Researcher: The target is a DUF469 family protein from Pseudomonadota, with this sequence: MLIHTPSRKRIRRLNVRQRKKLRVGEFRESCFEVKIRFKQPLTELNYGTWWGAVVDLIEANHLLICGIGGQLPLIETNGIVSAADRKSPTEEDRLAVLAGLQGLTEVASVQVGDFVCAWYGPFDI

The starting design is a 64-residue minibinder: QTLIEKFKSRILRVKETLSKDKFVKAADHGFELLDYFESNGLISKEEAEEMEDLVDENLDEVKQ

Predicted starting complex, target first:
């Protein structure tokens, strides 16, 4: 992840190659964070099954998720969701992810974050 | 489907669908995930090493 997004004034002065390299302008890609809390901490006995269910849900929407680990027993975790076959997830994608994650048996609550640049952030809920 | 089978399927699928830079990020996360799986007893050391080799091989192909 780059430290800073180039300014709007600088972006307007860039050529196509520069905008593509910096992932700005027409090459901007977005993602969103999810924060998940569990009803009971996940353990070695059920983390893998839950992880698999999440991956199935996310990939059925043509999205990708990173993160969602942490120290077992795991009471909460975070992830980053991005588009697999498009540049950016849509609002419909975000709502589908929220609903799908909330529907998993182990999950007590889910927060979804705003769309942010996949390369520059900020990554905070 | 086992955890290893699902991990392998994910790596191969995302290699086909992601841009080079997105796949590099996904692969880096993949290494962290394998370390996480192994250290918590979800997979064996041998399984982790096998999947690390898989991720490395696919990273080399993308970076060429």
């Amino acid at each position: 992840m780059l430290i800073h997004t180039p300014s709007r004034k600088r972006i307007r002065r860039l050529n196509v190659r520069q905008r593509k390299k910096l992932r700005v302008g027409e090459f901007r890609e977005s993602c969103f964070e999810v924060k998940i809390r569990f009803k009971q901490p996940l353990t070695e006995l059920n983390y893998g099954t839950w992880w698999g269910a999440v991956v199935d849900l996310i990939e059925a929407n043509h999205l990708l998720i990173c993160g969602i680990g942490g120290q077992l027993p795991l009471i909460e975790t975070n992830g980053i969701v991005s588009a697999a076959d498009r540049k950016s997830p849509t609002e419909e994608d975000r709502l589908a992810v929220l609903a799908g994650l909330q529907g998993l048996t182990e999950v007590a609550s889910v927060q979804v974050g705003d769309f942010v640049c996949a390369w520059y952030g900020p990554f905070d809920i | 489907q086992t955890l290893i089978e699902k991990f392998k399927s994910r790596i191969l699928r995302v290699k086909e669908t992601l841009s080079k830079d997105k796949f590099v990020k996904a692969a880096d996360h993949g290494f962290e995930l394998l370390d996480y799986f192994e250290s918590n007893g979800l997979i064996s050391k041998e399984e982790a090493e096998e999947m690390e080799d898989l991720v490395d091989e696919n990273l080399d192909e993308v970076k060429q």

What does the site look like?

Modeller: All structures and outcomes here are computed predictions, and none is a laboratory measurement. Binder L3, F7, L33 and F37 gather around W51 on a target helix. Nearby, binder K6 forms a salt bridge with target D56, as do binder R10 and R13 with target E59. The binder's second helix runs past target C66 and a glycine-rich loop spanning G67 to L72.

Researcher: What happens with K22E and Y36L?

Modeller: This mutant underperforms the start in silico. Binder K22 pairs with target E29, so glutamate would probably be repelled. Binder Y36 rests against target Y47, G69 and G70, with a hydrogen bond to the G70 backbone that a leucine side chain cannot make. The mutant has no reliable placement, and either mutation could be responsible.

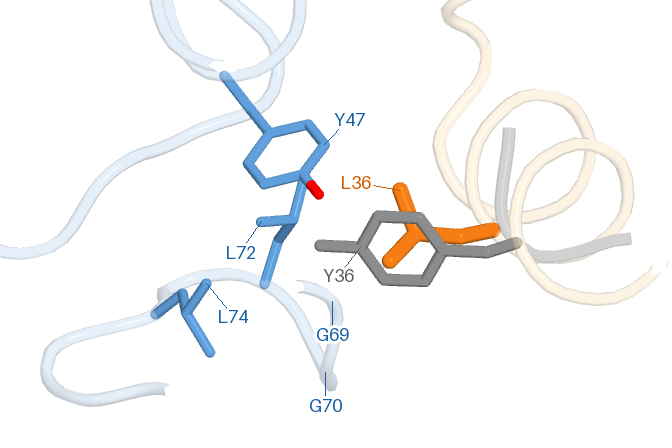
Y36L near target Y47, G69 and G70, with the old side chain gray, the new one orange and target residues blue. These views use one predicted model apiece and draw its polar contacts as dashes; the text counts only contacts that most of the models share.

Researcher: How about K25R, in the second helix?

Modeller: It performs about like the start, which remains the current lead. Lysine lies against target W119, whereas arginine hydrogen-bonds to the backbone of target A118 and binder K22 takes up contact with W119. The exchange appears to be an even one.

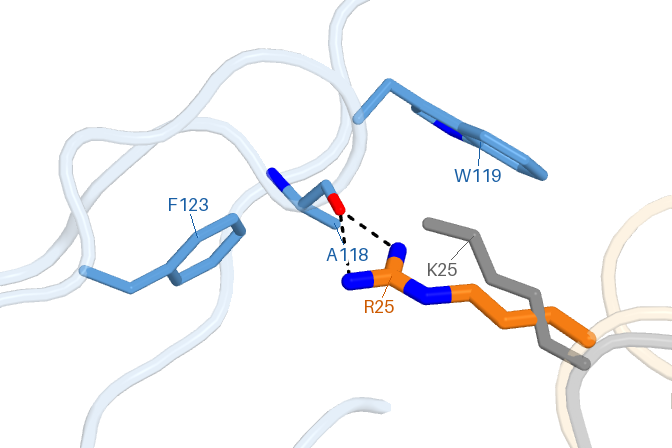
K25R beside target A118, W119 and F123.

Researcher: And L3Y, in the first helix?

Modeller: That underperforms in silico. The leucine fits against target G48 and W51, where a larger, rigid ring may lack room. The tyrosine's own contacts cannot be predicted with confidence.

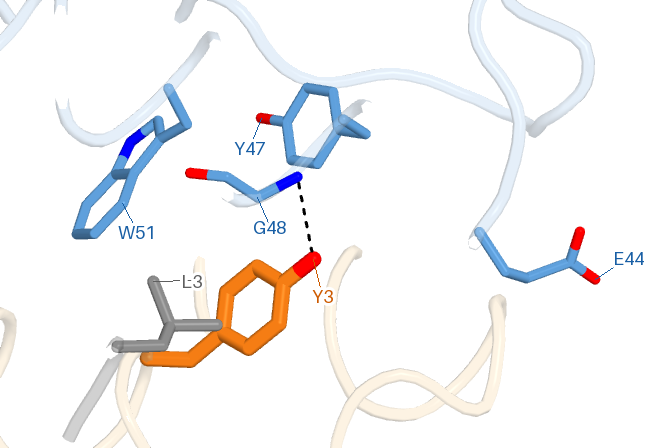
L3Y with target Y47, G48 and W51.

Researcher: What do L18I and N40R do together?

Modeller: The pair underperforms the current lead in silico. Binder L18, in a loop, contacts target L64 and A84, while N40 in the second helix meets target L72. Isoleucine branches closer to the backbone and arginine is much longer, so either could disturb the fit, but the mutant's position is uncertain.

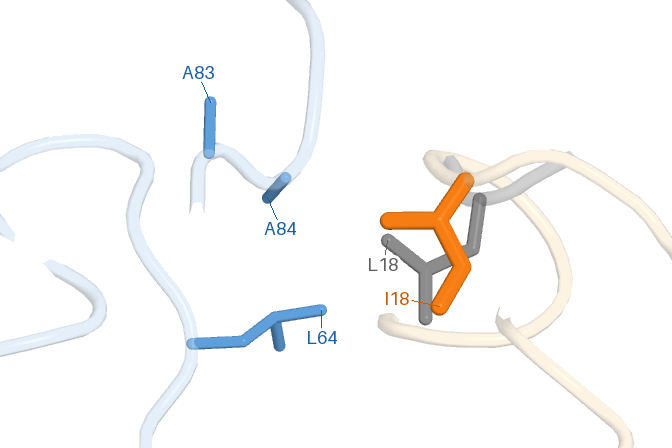
L18I near target L64, A83 and A84, with the mutant laid onto the earlier design's pose.

Researcher: What about L3F?

Modeller: In silico it underperforms, with no dependable arrangement on the target. Both aromatic replacements fare worse than leucine beside target G48 and W51, which suggests a problem with the ring's bulk or shape more than with tyrosine's hydroxyl.

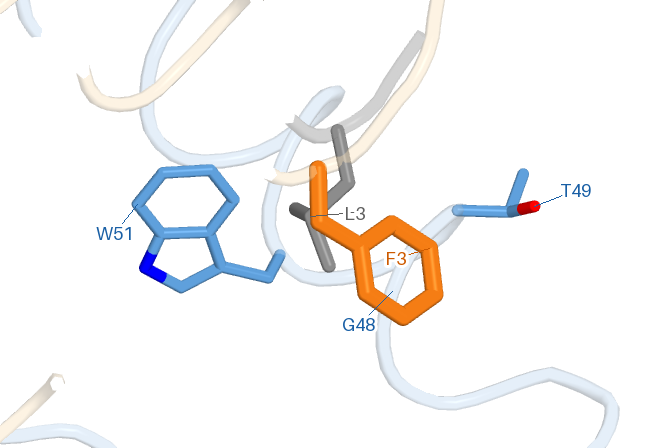
L3F beside target G48, T49 and W51.

Researcher: How does Y36S with K63L fare?

Modeller: It outperforms the start in silico and becomes the current lead. Serine only grazes target G70, giving up the tyrosine's packing, but binder N40 gains hydrogen bonds to the backbone of target G70 and L72, and binder L42 also reaches L72. Position 63, in the third helix, has no lasting target contact before or after. The smaller serine may let its neighbours settle against the target loop, though neither mutation can be credited alone.

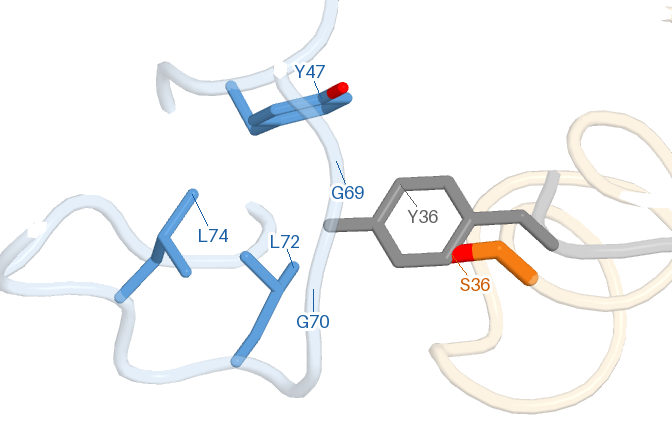
Y36S with target Y47, G69, G70 and L72.

Researcher: What comes of S19N and L42Y?

Modeller: They underperform the new lead by a wide margin in silico, and the complex is poorly defined. Both sit in binder loops. S19 has no steady partner, while L42 nestles among target E44, Y47 and L72. Crowding by tyrosine is plausible, but asparagine could also alter its own loop.

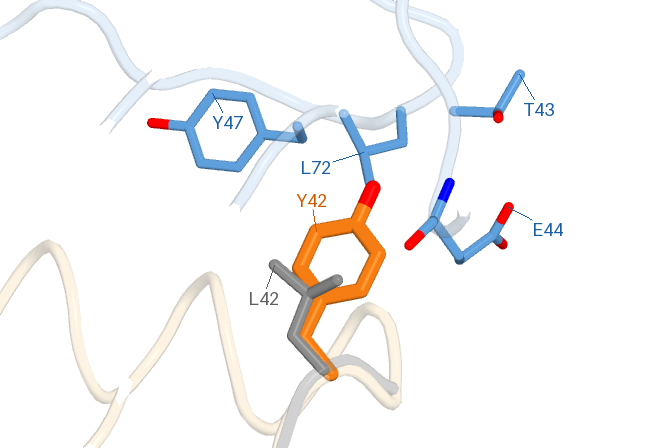
L42Y near target E44, Y47 and L72, with the mutant superimposed on the earlier design's pose.

Researcher: And K6E with K22R?

Modeller: This mutant greatly underperforms in silico. Binder K6 lies along target W51 and G52 and pairs with D56, which glutamate would be expected to repel. Binder K22 pairs with target E29 and hydrogen-bonds to the backbone of A83 and D85. Arginine keeps that charge but changes the geometry. Without a trustworthy structure, both explanations remain inferences.

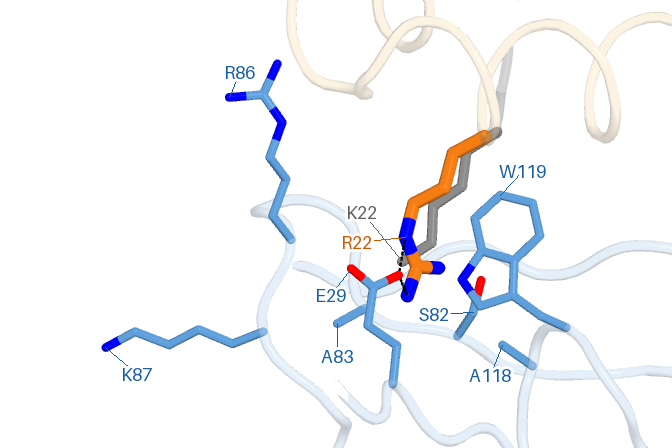
K22R among target E29, A83, K87 and W119.

Researcher: What does F37L do?

Modeller: It underperforms severely in silico. From the second helix, F37 presses against target Y47 and W51. Leucine is hydrophobic too, yet the mutant cannot be placed reliably, suggesting that these aromatic residues need the reach and flat face of the ring.

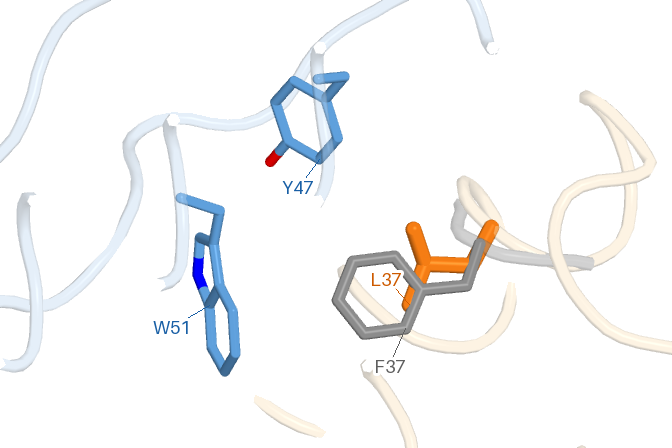
F37L next to target Y47 and W51.

Researcher: How about K6N and H29F?

Modeller: Together they underperform heavily in silico, leaving the new contacts unresolved. Asparagine cannot keep the salt bridge to target D56, and phenylalanine puts a nonpolar ring where binder H29, in the second helix, meets target C66. Their effects cannot be separated.

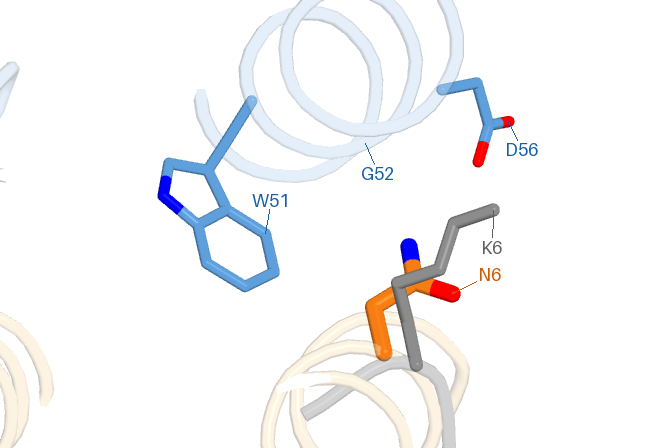
K6N with target W51, G52 and D56.

Researcher: What about H29E alone?

Modeller: That one outperforms the current lead in silico and is carried forward. Glutamate touches target C66 just as histidine does, and binder K22 loses its hydrogen bond to the backbone of target D85. The contacts do not explain the gain.

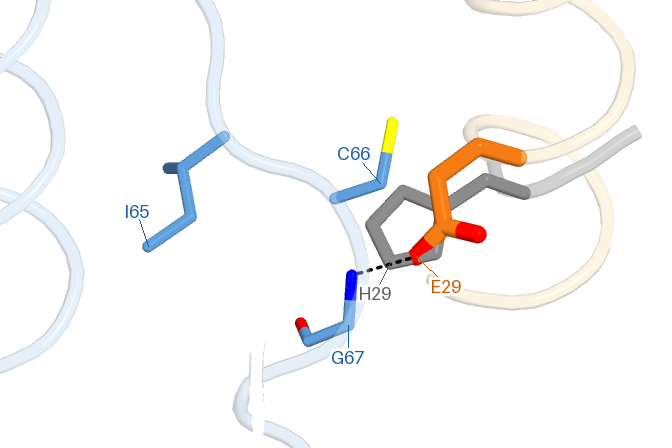
H29E beside target I65, C66 and G67.

Researcher: And L33F, one turn along that helix?

Modeller: The mutant underperforms in silico. Both side chains lie against target W51, so the larger ring finds no new partner. Extra hydrophobic bulk may be unwelcome here.

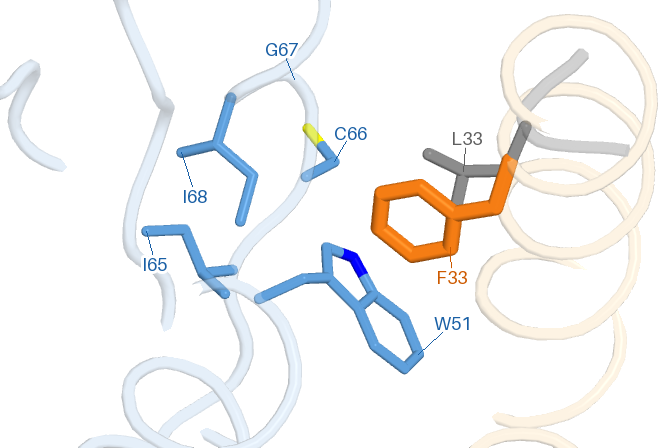
L33F near target W51, C66 and G67.

Researcher: How does K25R behave in this background?

Modeller: It is roughly level with the current lead in silico, so lysine stays. Either residue hydrogen-bonds to the backbone of target A118, and arginine's added contact with target W119 brings no evident benefit.

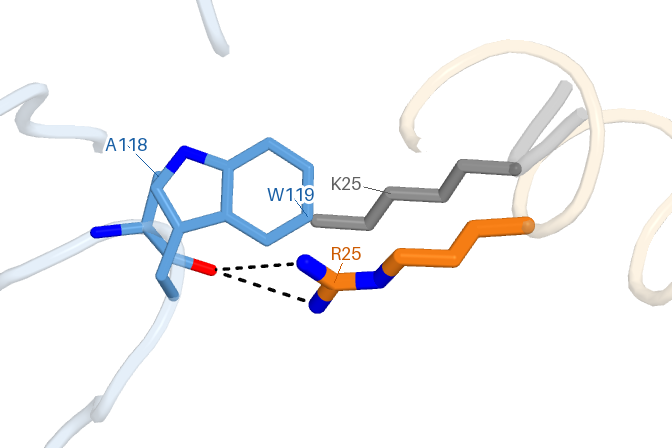
K25R with target A118 and W119.

Researcher: What about E29S on the binder?

Modeller: It about matches the current lead in silico and is not adopted. Serine keeps the contact with target C66 and adds a hydrogen bond to the G67 backbone, while binder K22 regains its bond to target D85. A negative charge therefore seems unnecessary at binder position 29.

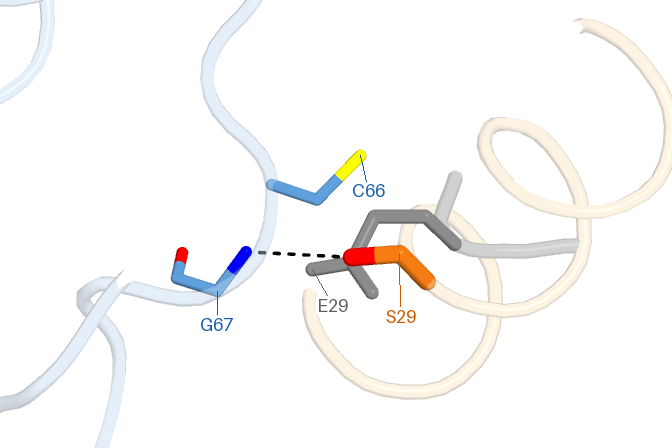
Binder E29S beside target C66 and G67.

Researcher: What happens with T17Y and F37L?

Modeller: They underperform sharply in silico, with no credible placement. T17, at the end of the first helix, only brushes target A84 and D85. Removing the binder's ring from target Y47 and W51 is already costly alone, so F37L may suffice to explain this, and T17Y does not rescue it.

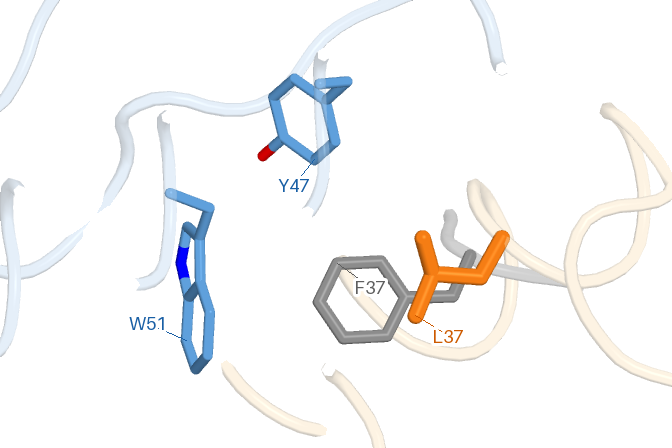
F37L with target Y47 and W51.

Researcher: And binder E29S combined with L33D?

Modeller: The combination outperforms in silico, and both mutations enter the current lead. Position 29 stays against target C66, while aspartate makes only glancing contact with target W51, where leucine packed. Since E29S alone changes little, L33D is the likely contributor, at least alongside serine. A short polar residue may suit the nearby target backbone, but no new contact accounts for the improvement.

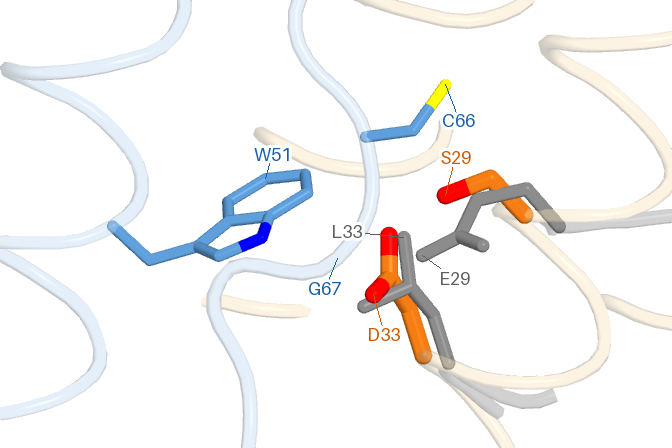
Binder E29S and L33D near target W51, C66 and G67.

Researcher: How do D33V and N40S fare?

Modeller: In silico they underperform by a large margin. Valine merely skims target W51 and G67. Serine at 40 still touches target L72 but loses asparagine's hydrogen bonds to the backbone of G70 and L72, probably because it is too short. That loss, the removal of aspartate, or both could matter.

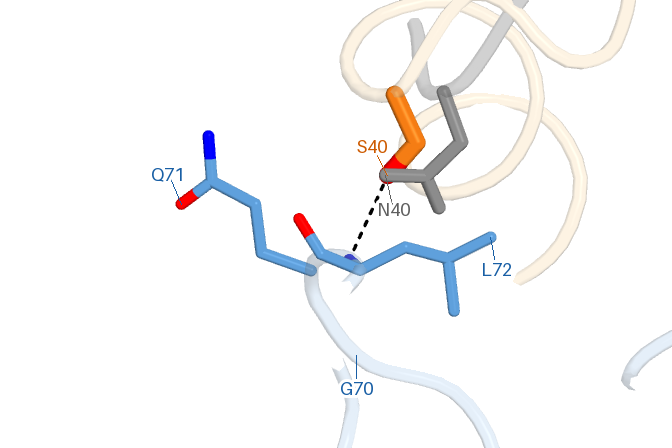
N40S beside target G70, Q71 and L72.

Researcher: What does S36Y do?

Modeller: Restoring tyrosine outperforms the current lead in silico, and it is kept. Where serine hardly reaches target G70, the ring lies along G69, G70 and Q71, plausibly because glycines leave the backbone open to a flat side chain. Binder S29 gains a hydrogen bond to the target G67 backbone, binder S39 gains one to target Q71, and binder D33 settles against target W51, although binder L42 leaves target L72. The earlier gain with Y36S may thus have depended on the surrounding residues or on K63L.

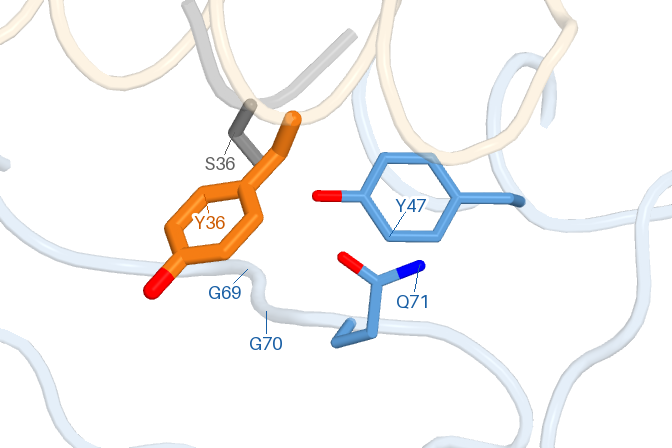
S36Y with target Y47, G69, G70 and Q71.

Researcher: Which design is best overall?

Modeller: That last mutant, which far outperforms the start in silico and has a confidently predicted interface. Its net mutations are H29S, L33D and K63L, giving this sequence: QTLIEKFKSRILRVKETLSKDKFVKAADSGFEDLDYFESNGLISKEEAEEMEDLVDENLDEVLQ

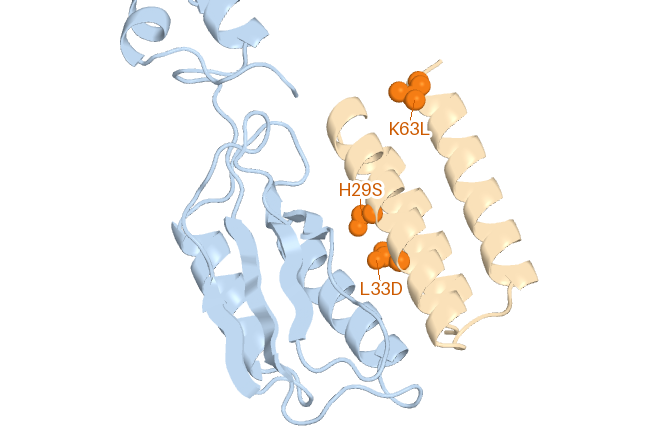
The whole final complex, with the target pale blue, the binder pale orange and side chains that differ from the start as orange spheres.

Researcher: What does this target want from a binder?

Modeller: The predictions favor closely fitted hydrophobic residues around target Y47 and W51: leucine at binder positions 3 and 42, and phenylalanine at 7 and 37. Binder L18 covers target L64 and A84. The preferred design also matches charges, with binder K6 facing target D56, binder R10 and R13 facing target E59, binder K22 facing target E29, and binder D21 facing target R23. Support for positions 7, 10, 13 and 21 comes from contacts alone.

Along target C66 and the glycine-rich loop, the predictions favor serine or glutamate at binder position 29, aspartate at 33, tyrosine at 36 in the company of S29 and D33, and asparagine at 40 to hydrogen-bond with the backbone. Position 25 accepts lysine or arginine. They argue against aromatic rings at 3 and 33 and against leucine at 37. Replacing binder K6, L18, K22, N40 or L42 also looks risky, though that evidence comes only from paired mutations.